# Side-chain substitutions in a minibinder against an AbiEi antitoxin domain

The surface covered by the binder combined a short, largely nonpolar stretch of backbone and side chains, an exposed strand edge and several arginines. It belonged to a bacterial AbiEi antitoxin C-terminal domain-containing protein. All structures and binding changes described here were computed, and none was confirmed by measurement.

Target sequence: MSRQTDLAGLETLALEQSGYFDRHDALARGITDALLRYHTRTGRFERMLPGVYRLHAAPIGPYDEYLLAWVWTNYRGAISHESALALYELGDVLPARMQVTVPRPFHRTSAPFQVHLAPLPEDEVRMYRGVRVTAPARTIVDAAASGTDPTQIHRAVHDALARGLVDPDTLRAASVRHSNQYVRNVRRLIEEAVGGAIPGTR

Starting sequence of the 78-residue minibinder: MTIEEVLKIFKKNEDGQGKKVVIEGDWDDLLMDPDDEYDGEVEGDSIVLKHKDFDVSFIFTAKEVEEFLDEGIVKVLD

Computed backbone of the complex, before any changes:
């Protein structure tokens, strides 16, 4: 006869992620497509993208664009490349688009997002400042392989090692998965930063 | 329907316009809203569905679109 909607549960979820939620989140809580249209028309929800909504009352936050991208990827993506460098404060990069990596299959493109289709093993993804992001080693290697300014890669390697965000062995292991010339430079930069961690070299 | 037939449906017409489509099935994996309209056209070996109102596109193989047409998930308008 009647179906129970859980609007409060949807809004609680949304507030945990800067007000964003997707159509699947709504449907799972009994919020039908008709109710989504109704709440969008009345201004309770804002339609950000096809299938992606925002609770209007949610506070504006500094990571909103990162969280929008994550929700837009069906929660499957991670912030990556120069956007992840910026989030970690590694180097001094200012990406024009929010960069995300998403495992295949993924069938969407959108102007504000740059999508990289690649696997995301669990050990290469982290939660950082509430954002799902590629781990620092993966981030540096991905950015290098994609042609990020070599000067910024140099700074990112030094900063990441100095800050303890990644250890040299982890970064080295990540870098050997590529034969790209820019990634070979990452391996050289690691050895320079550690002063040749070979026994007897101080 | 054959892959060649699908490609013919979405080949641009003489006016350079693609084929209008709508999503009628409930297809959760794509995060699509059911009332949205798209402009579909062939790009290389793919079929691109460009959303009418947002700068968002979906990119599928012709085989995937054939399955969508067969299952009634996608409907061609006109």
């Amino acid at each position: 006869m009647s179906r129970q909607t859980d609007l409060a549960g949807l809004e609680t979820l949304a507030l945990e992620q800067s007000g964003y939620f997707d159509r699947h989140d709504a449907l799972a809580r009994g919020i039908t497509d008709a109710l989504l249209r109704y709440h969008t028309r009345t201004g309770r929800f804002e339609r950000m993208l096809p299938g992606v909504y925002r609770l209007h009352a949610a506070p504006i936050g500094p990571y909103d664009e990162y969280l929008l991208a994550w929700v837009w990827t069906n929660y499957r993506g991670a912030i990556s490349h120069e956007s992840a460098l910026a989030l970690y404060e590694l180097g001094d990069v200012l990406p024009a688009r929010m960069q995300v990596t998403v495992p295949r299959p993924f069938h969407r493109t959108s102007a504000p997002f740059q999508v990289h289709l690649a696997p995301l093993p669990e050990d290469e993804v982290r939660m950082y400042r509430g954002v799902r992001v590629t781990a620092p080693a993966r981030t540096i290697v991905d950015a290098a392989a994609s042609g990020t300014d070599p000067t910024q890669i140099h700074r990112a390697v030094h900063d990441a090692l100095a800050r303890g965000l990644v250890d040299p062995d982890t970064l080295r292991a990540a870098s050997v998965r590529h034969s790209n010339q820019y990634v070979r430079n990452v391996r050289r930069l690691i050895e320079e930063a550690v002063g040749g961690a070979i026994p007897g070299t101080r | 329907m054959t892959i060649e037939e699908v490609l013919k449906i979405f080949k641009k017409n003489e006016d350079g316009q693609g084929k209008k489509v709508v999503i009628e099935g409930d297809w959760d994996d794509l995060l699509m809203d059911p009332d949205d309209e798209y402009d579909g056209e062939v790009e290389g070996d793919s079929i691109v569905l460009k959303h009418k109102d947002f700068d968002v596109s979906f990119i599928f193989t012709a085989k995937e679109v054939e399955e969508f047409l067969d299952e009634g998930i996608v409907k061609v308008l006109d």

In the starting model, the binder's fourth strand paired with the target segment from H107 to A111. Binder F54 lay across target residues R47 to P50, while the binder loop spanning positions 26 to 36 reached target R23, H24 and R47. Each variant was made from, and compared with, the best design at that point, termed the parent sequence.

## 1. P34D

Binder loop residue P34 rested against target R23 and D33. With P34D in place, the binder was predicted to hold the target about as before. The aspartate formed a salt bridge with target R37 but lay near the like charge of target D33, and binder L30 and L31 lost some packing. These effects may have cancelled, and the substitution was not retained.

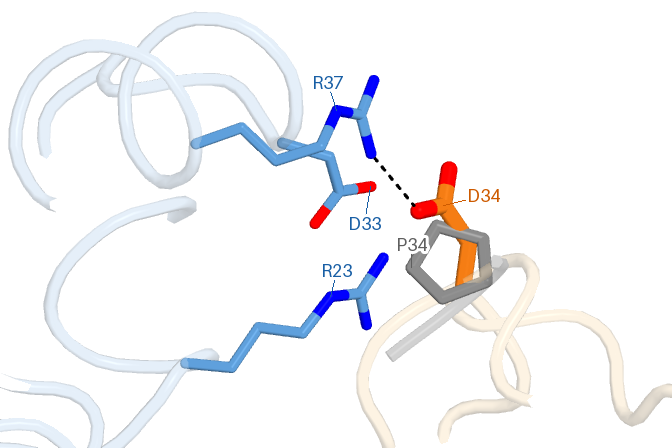
P34D beside target R23, D33 and R37, with the old side chain in gray, the new one in orange and target residues in blue. Throughout, dashed lines are the polar contacts of just the one model drawn; the text goes by what most predictions agree on, which may be fewer bonds.

## 2. D28N

In the same loop, binder D28 made a backbone hydrogen bond to target H24. The predicted binding of D28N paralleled that of the parent sequence, which was kept. The asparagine only grazed target H24 and N74, suggesting that neither the original bond nor the charge contributed much.

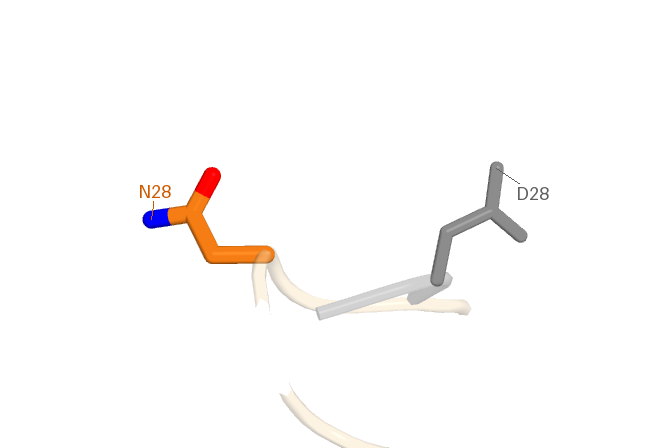
D28N, with the old binder superimposed on the new pose and no target residue near enough to draw.

## 3. F54I

The ring of binder F54, in the loop before the fourth strand, covered target R47, M48, L49 and P50. In the computed assessment, F54I underperformed the parent sequence and was set aside. Isoleucine reached only L49 and P50, and binder L31 lost contact with target N74. A shorter, branched side chain probably could not cover the same area.

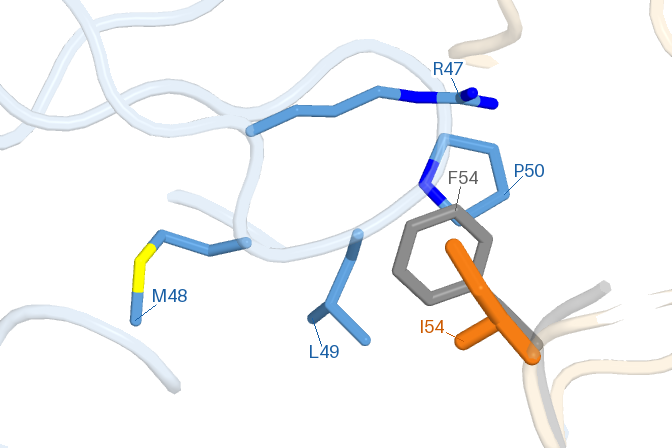
F54I and target residues R47, M48, L49 and P50.

## 4. F54Y

F54Y added a hydroxyl to the ring spanning target R47 to P50. The model suggested that affinity stayed where it was, and phenylalanine was kept. Tyrosine preserved the same packing, consistent with the flat aromatic face being the useful feature.

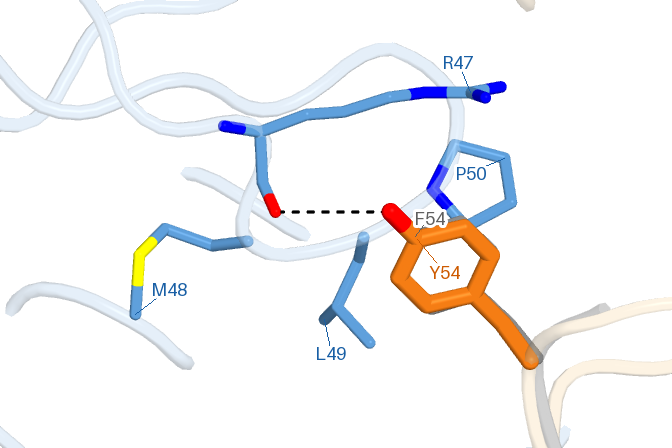
F54Y against target R47, M48, L49 and P50.

## 5. D35E

Binder loop residue D35, which only brushed target R37, was lengthened to glutamate. Essentially unaltered binding was computed, and the parent sequence stood. E35 found no lasting partner on the target, so the original contact was probably of little value.

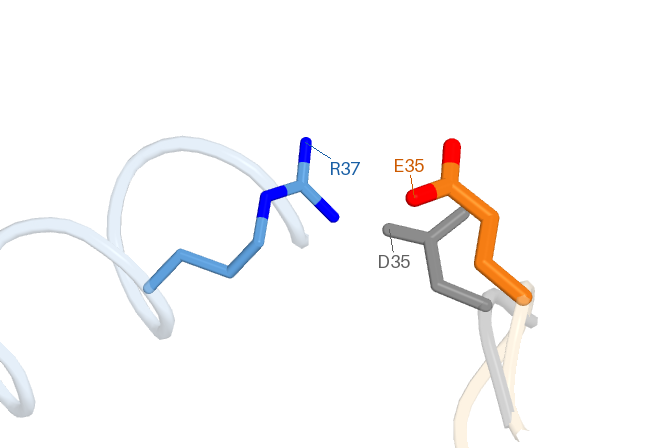
D35E shown with target R37.

## 6. F54L

F54L replaced the binder's ring over target R47 to P50 with an aliphatic side chain. The variant was predicted to bind more loosely and was dropped. Leucine touched target R47, L49 and P50 but missed M48. Binder L31 again left target N74, although binder D55 gained a hydrogen bond to the backbone of target A111. As with isoleucine, hydrophobicity alone seemed insufficient.

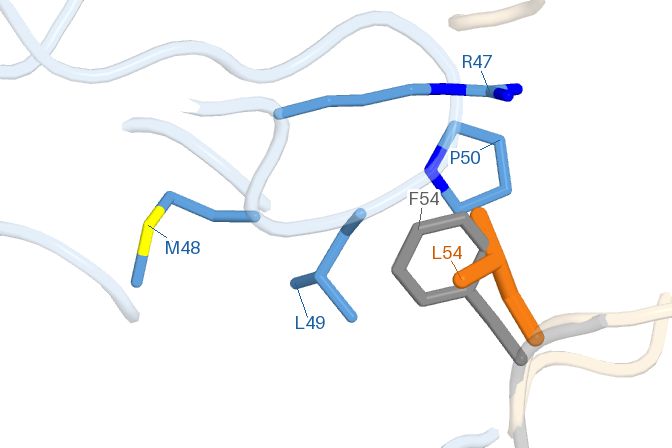
F54L alongside target R47, M48, L49 and P50.

## 7. P34N/F60L

This variant altered binder P34, which lay against target R23 and D33, and binder F60, which met target H107 from the fourth strand. Its predicted binding surpassed that of the parent sequence, and both substitutions were carried forward.

N34 hydrogen-bonded to target D33, as a neutral amide can without the repulsion an aspartate would face. L60 maintained contact with target H107, now joined by binder E64, while binder L30 and L31 gave up some packing. Neither substitution was tested alone, so the gain could not be assigned to either.

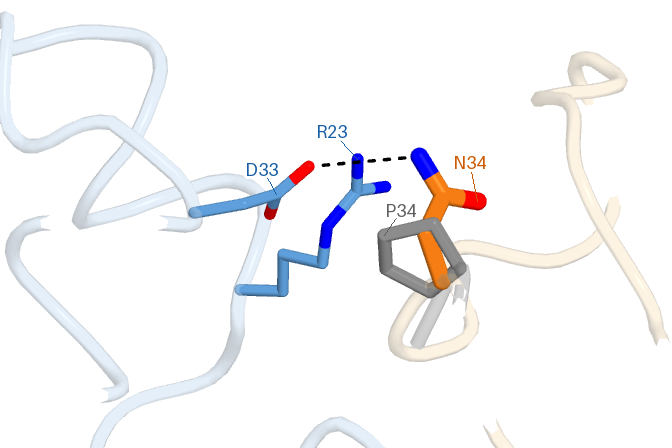
The P34N substitution with target R23 and D33.

## 8. F58A

Binder F58, on the fourth strand, leaned on target H107 and R108. When F58A was assessed, it was predicted to perform like the parent sequence, which remained in place. Alanine scarcely reached either residue, implying that the ring's packing added little net benefit.

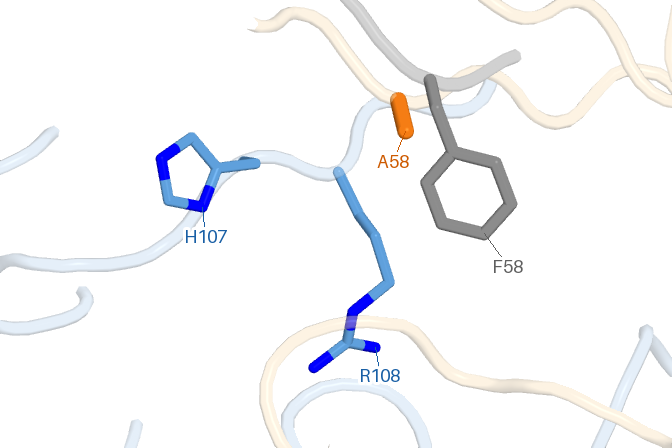
F58A near target H107 and R108.

## 9. F54R

F54R introduced a positive charge where the binder's ring covered target R47 to P50. The model suggested a much lower affinity, and the variant was discarded. The arginine hydrogen-bonded to the backbone of target M48 and still touched P50, but it lost the remaining packing and approached target R47. Charge repulsion probably compounded the loss of the aromatic surface.

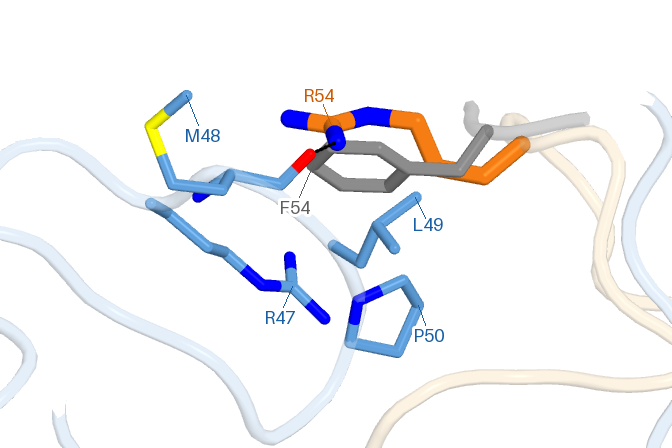
F54R among target R47, M48, L49 and P50.

## 10. D26E

Binder loop residue D26 formed a salt bridge with target R23. Binding computed for D26E was about the same, and aspartate was retained. The longer glutamate lost the bridge and made only glancing contact with target H24. The ion pair thus appeared dispensable, perhaps because water competed for both charges.

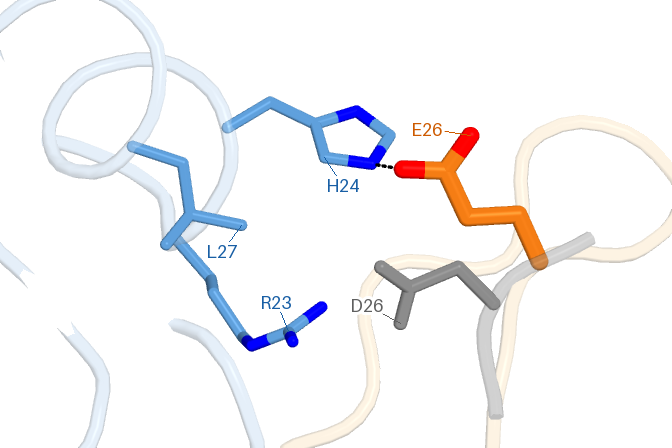
D26E with target R23, H24 and L27.

## 11. V56D

On the fourth strand, binder V56 touched only target P50. Once V56D was introduced, the binder was predicted to grip the target more tightly, and this variant became the parent sequence.

The aspartate kept the P50 contact, nestled against target S110, hydrogen-bonded to target W72 and S110, and formed a salt bridge with target R108. Binder L31 and D55 also gained contacts. The site evidently offered hydrogen-bond donors and a positive charge that valine could not use, and engaging them likely repaid the cost of taking a carboxylate out of water.

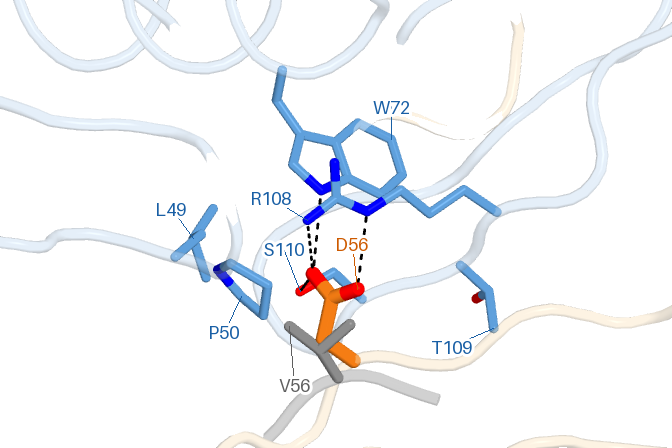
V56D surrounded by target L49, P50, W72, R108, T109 and S110.

## 12. M32S

Binder loop residue M32 made only marginal contact with target R23, P50 and G51. The predicted binding of M32S exceeded that of the parent sequence, and the serine was carried forward.

The backbones of binder S32 and G25 both hydrogen-bonded to target R23, and binder D26 settled against target H24 and L27. Binder E64 meanwhile left target H107, and binder L31 lost a backbone bond to target R108. Removing a bulky, poorly engaged side chain may have let the loop fit more closely around R23.

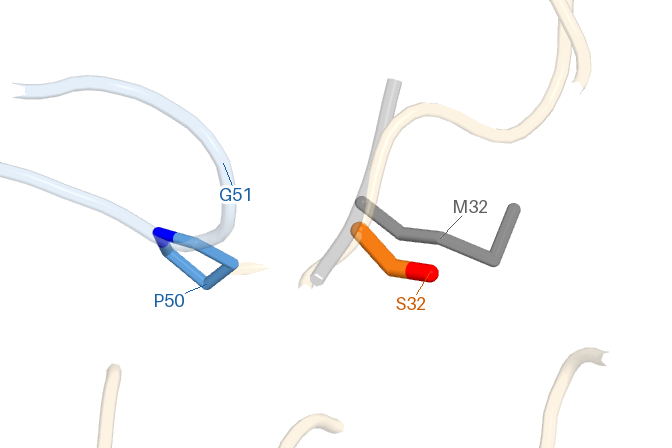
M32S shown with target P50 and G51.

## 13. K8E/E66K

Binder K8 and E66, in the first and second helices, had no persistent contact with the target. With both charges reversed, the binder was predicted to perform like the parent sequence, which was kept. Neither new residue engaged the target, and the net charge was unchanged, which probably explained the indifference.

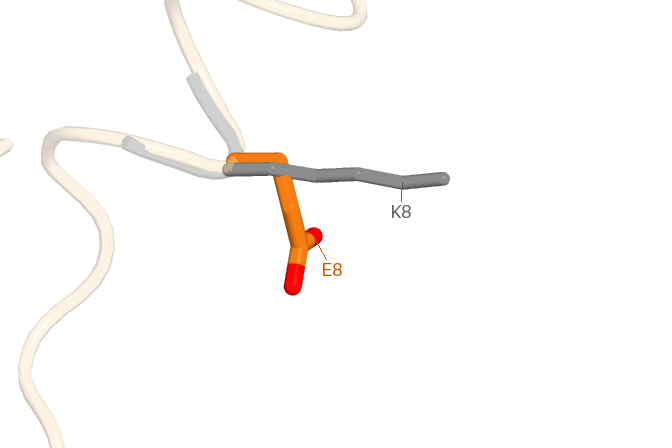
K8E, with no target residue close enough to be shown.

## 14. F58Y

F58Y added a hydroxyl to the binder ring lying against target H107 and R108. The model suggested lower affinity, and the substitution was not adopted.

Tyrosine kept both contacts, and binder D28 and E64 gained others. However, backbone hydrogen bonds from binder G25 to target R23 and from binder I59 to target H107 were lost, as was the contact of binder D26 with target L27. Since alanine had been tolerated in an earlier parent sequence, the hydroxyl may have been hard to accommodate, although the local contacts did not show why.

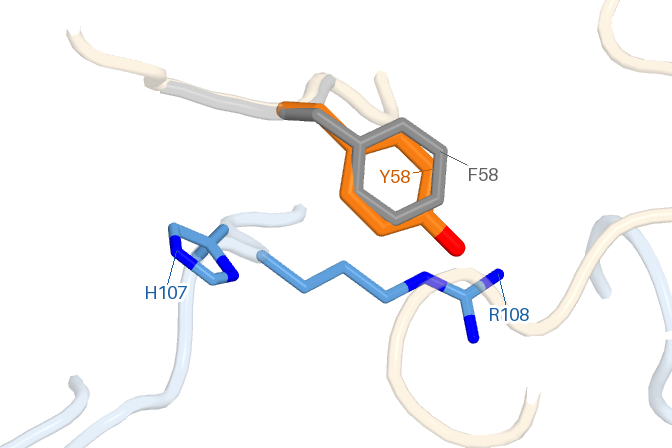
F58Y beside target H107 and R108.

## 15. I59T

Binder I59, on the fourth strand, bonded through its backbone to target H107 and rested its side chain on target T109. Little change in binding was computed for I59T, and isoleucine stayed. Threonine preserved the backbone bonds but lost the packing, while binder S57 gained a hydrogen bond to T109. The main chain therefore seemed more important here than the side chain.

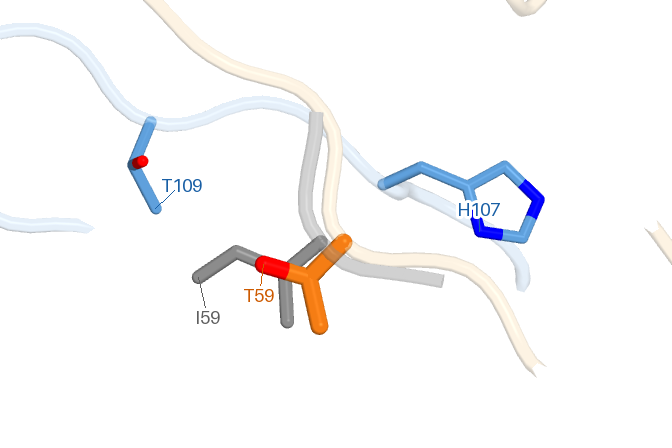
I59T with target H107 and T109.

## 16. F58Y/D70E

Binder F58, adjoining target H107 and R108, was substituted together with D70, a second-helix residue outside the interface. The resulting binder was predicted to bind more loosely and was not kept. Y58 retained the ring's contacts, E70 made none, and binder D26 disengaged from target H24 and L27. The result matched F58Y alone, making tyrosine the likely cause.

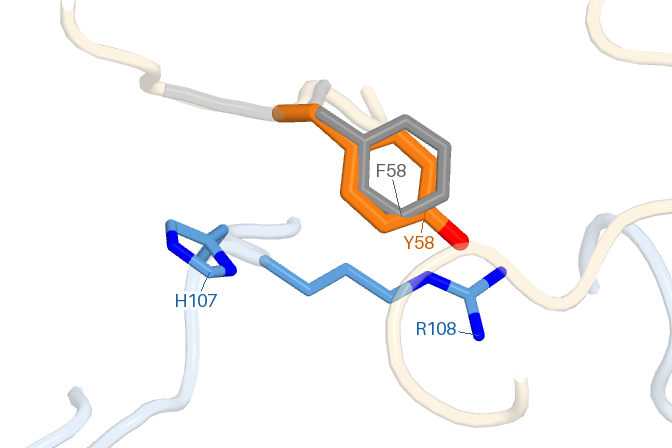
F58Y from the F58Y/D70E variant, with target H107 and R108.

## 17. E24I/F58Y

Binder loop residue E24 had no stable target partner, whereas binder F58 contacted target H107 and R108. The predicted binding of E24I/F58Y fell short of the parent sequence, which was retained. I24 did not engage the target, Y58 packed as before, and binder D28 gained a backbone bond to target N74. These contacts did not explain the decline, but tyrosine was again the shared feature.

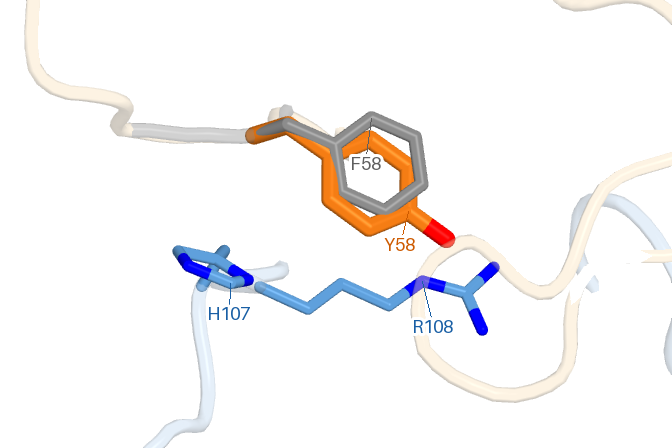
F58Y from the E24I/F58Y variant, with target H107 and R108.

## 18. F58Y/I59T

This variant changed adjacent binder strand residues, F58 against target H107 and R108, and I59 against target H107 and T109. In the computed assessment it underperformed the parent sequence and was set aside. Y58 now hydrogen-bonded to target R108, while T59 kept its main-chain pairing with H107 but lost the other backbone bond and the T109 packing. Because I59T alone had been neutral, tyrosine was probably responsible, despite its new bond.

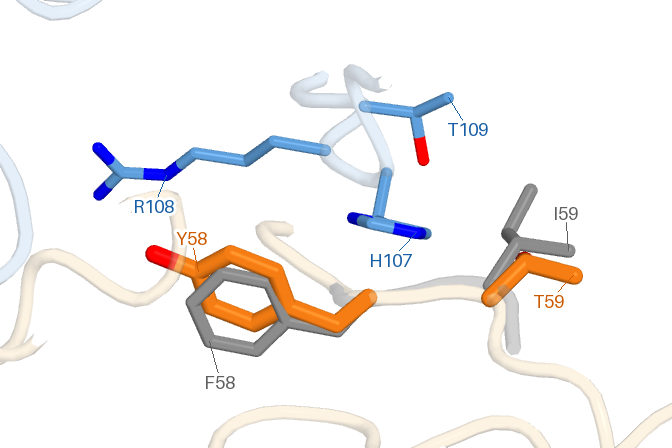
F58Y/I59T with target H107, R108 and T109.

## The resulting design and the preferences of the target

The best design overall was variant 12, carrying M32S/P34N/V56D/F60L. It was predicted to bind far better than the starting design, and its interface was modelled with confidence.

Final sequence: MTIEEVLKIFKKNEDGQGKKVVIEGDWDDLLSDNDDEYDGEVEGDSIVLKHKDFDDSFILTAKEVEEFLDEGIVKVLD

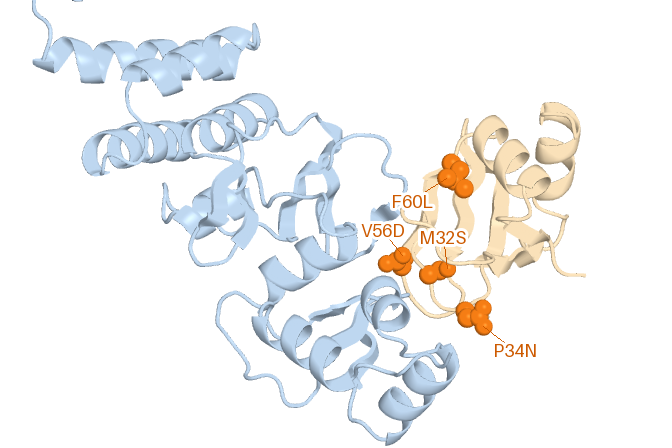
The final complex, with the target in pale blue, the binder in pale orange and side chains differing from the start as orange spheres.

The predictions favored an aromatic residue, phenylalanine or tyrosine, at binder position 54 to cover target R47 to P50, and an aspartate at 56 to engage target W72, R108 and S110. They also favored serine over methionine at 32, with the surrounding backbone bonded to target R23. Asparagine at 34 and leucine at 60 were supported only as a pair.

Backbone bonds from binder positions 55, 57 and 59 aligned the binder with target H107 to A111. Binder D33 and D36 formed salt bridges with target R47, and binder L31 lay against target D22, H24 and G51, although these side chains were never varied. The individual substitutions at binder positions 26, 28, 35 and 59 made little predicted difference, as did alanine at 58.

The choices to avoid, according to the predictions, were isoleucine or leucine at binder position 54, tyrosine at 58 and, above all, arginine at 54, next to the positive charge of target R47.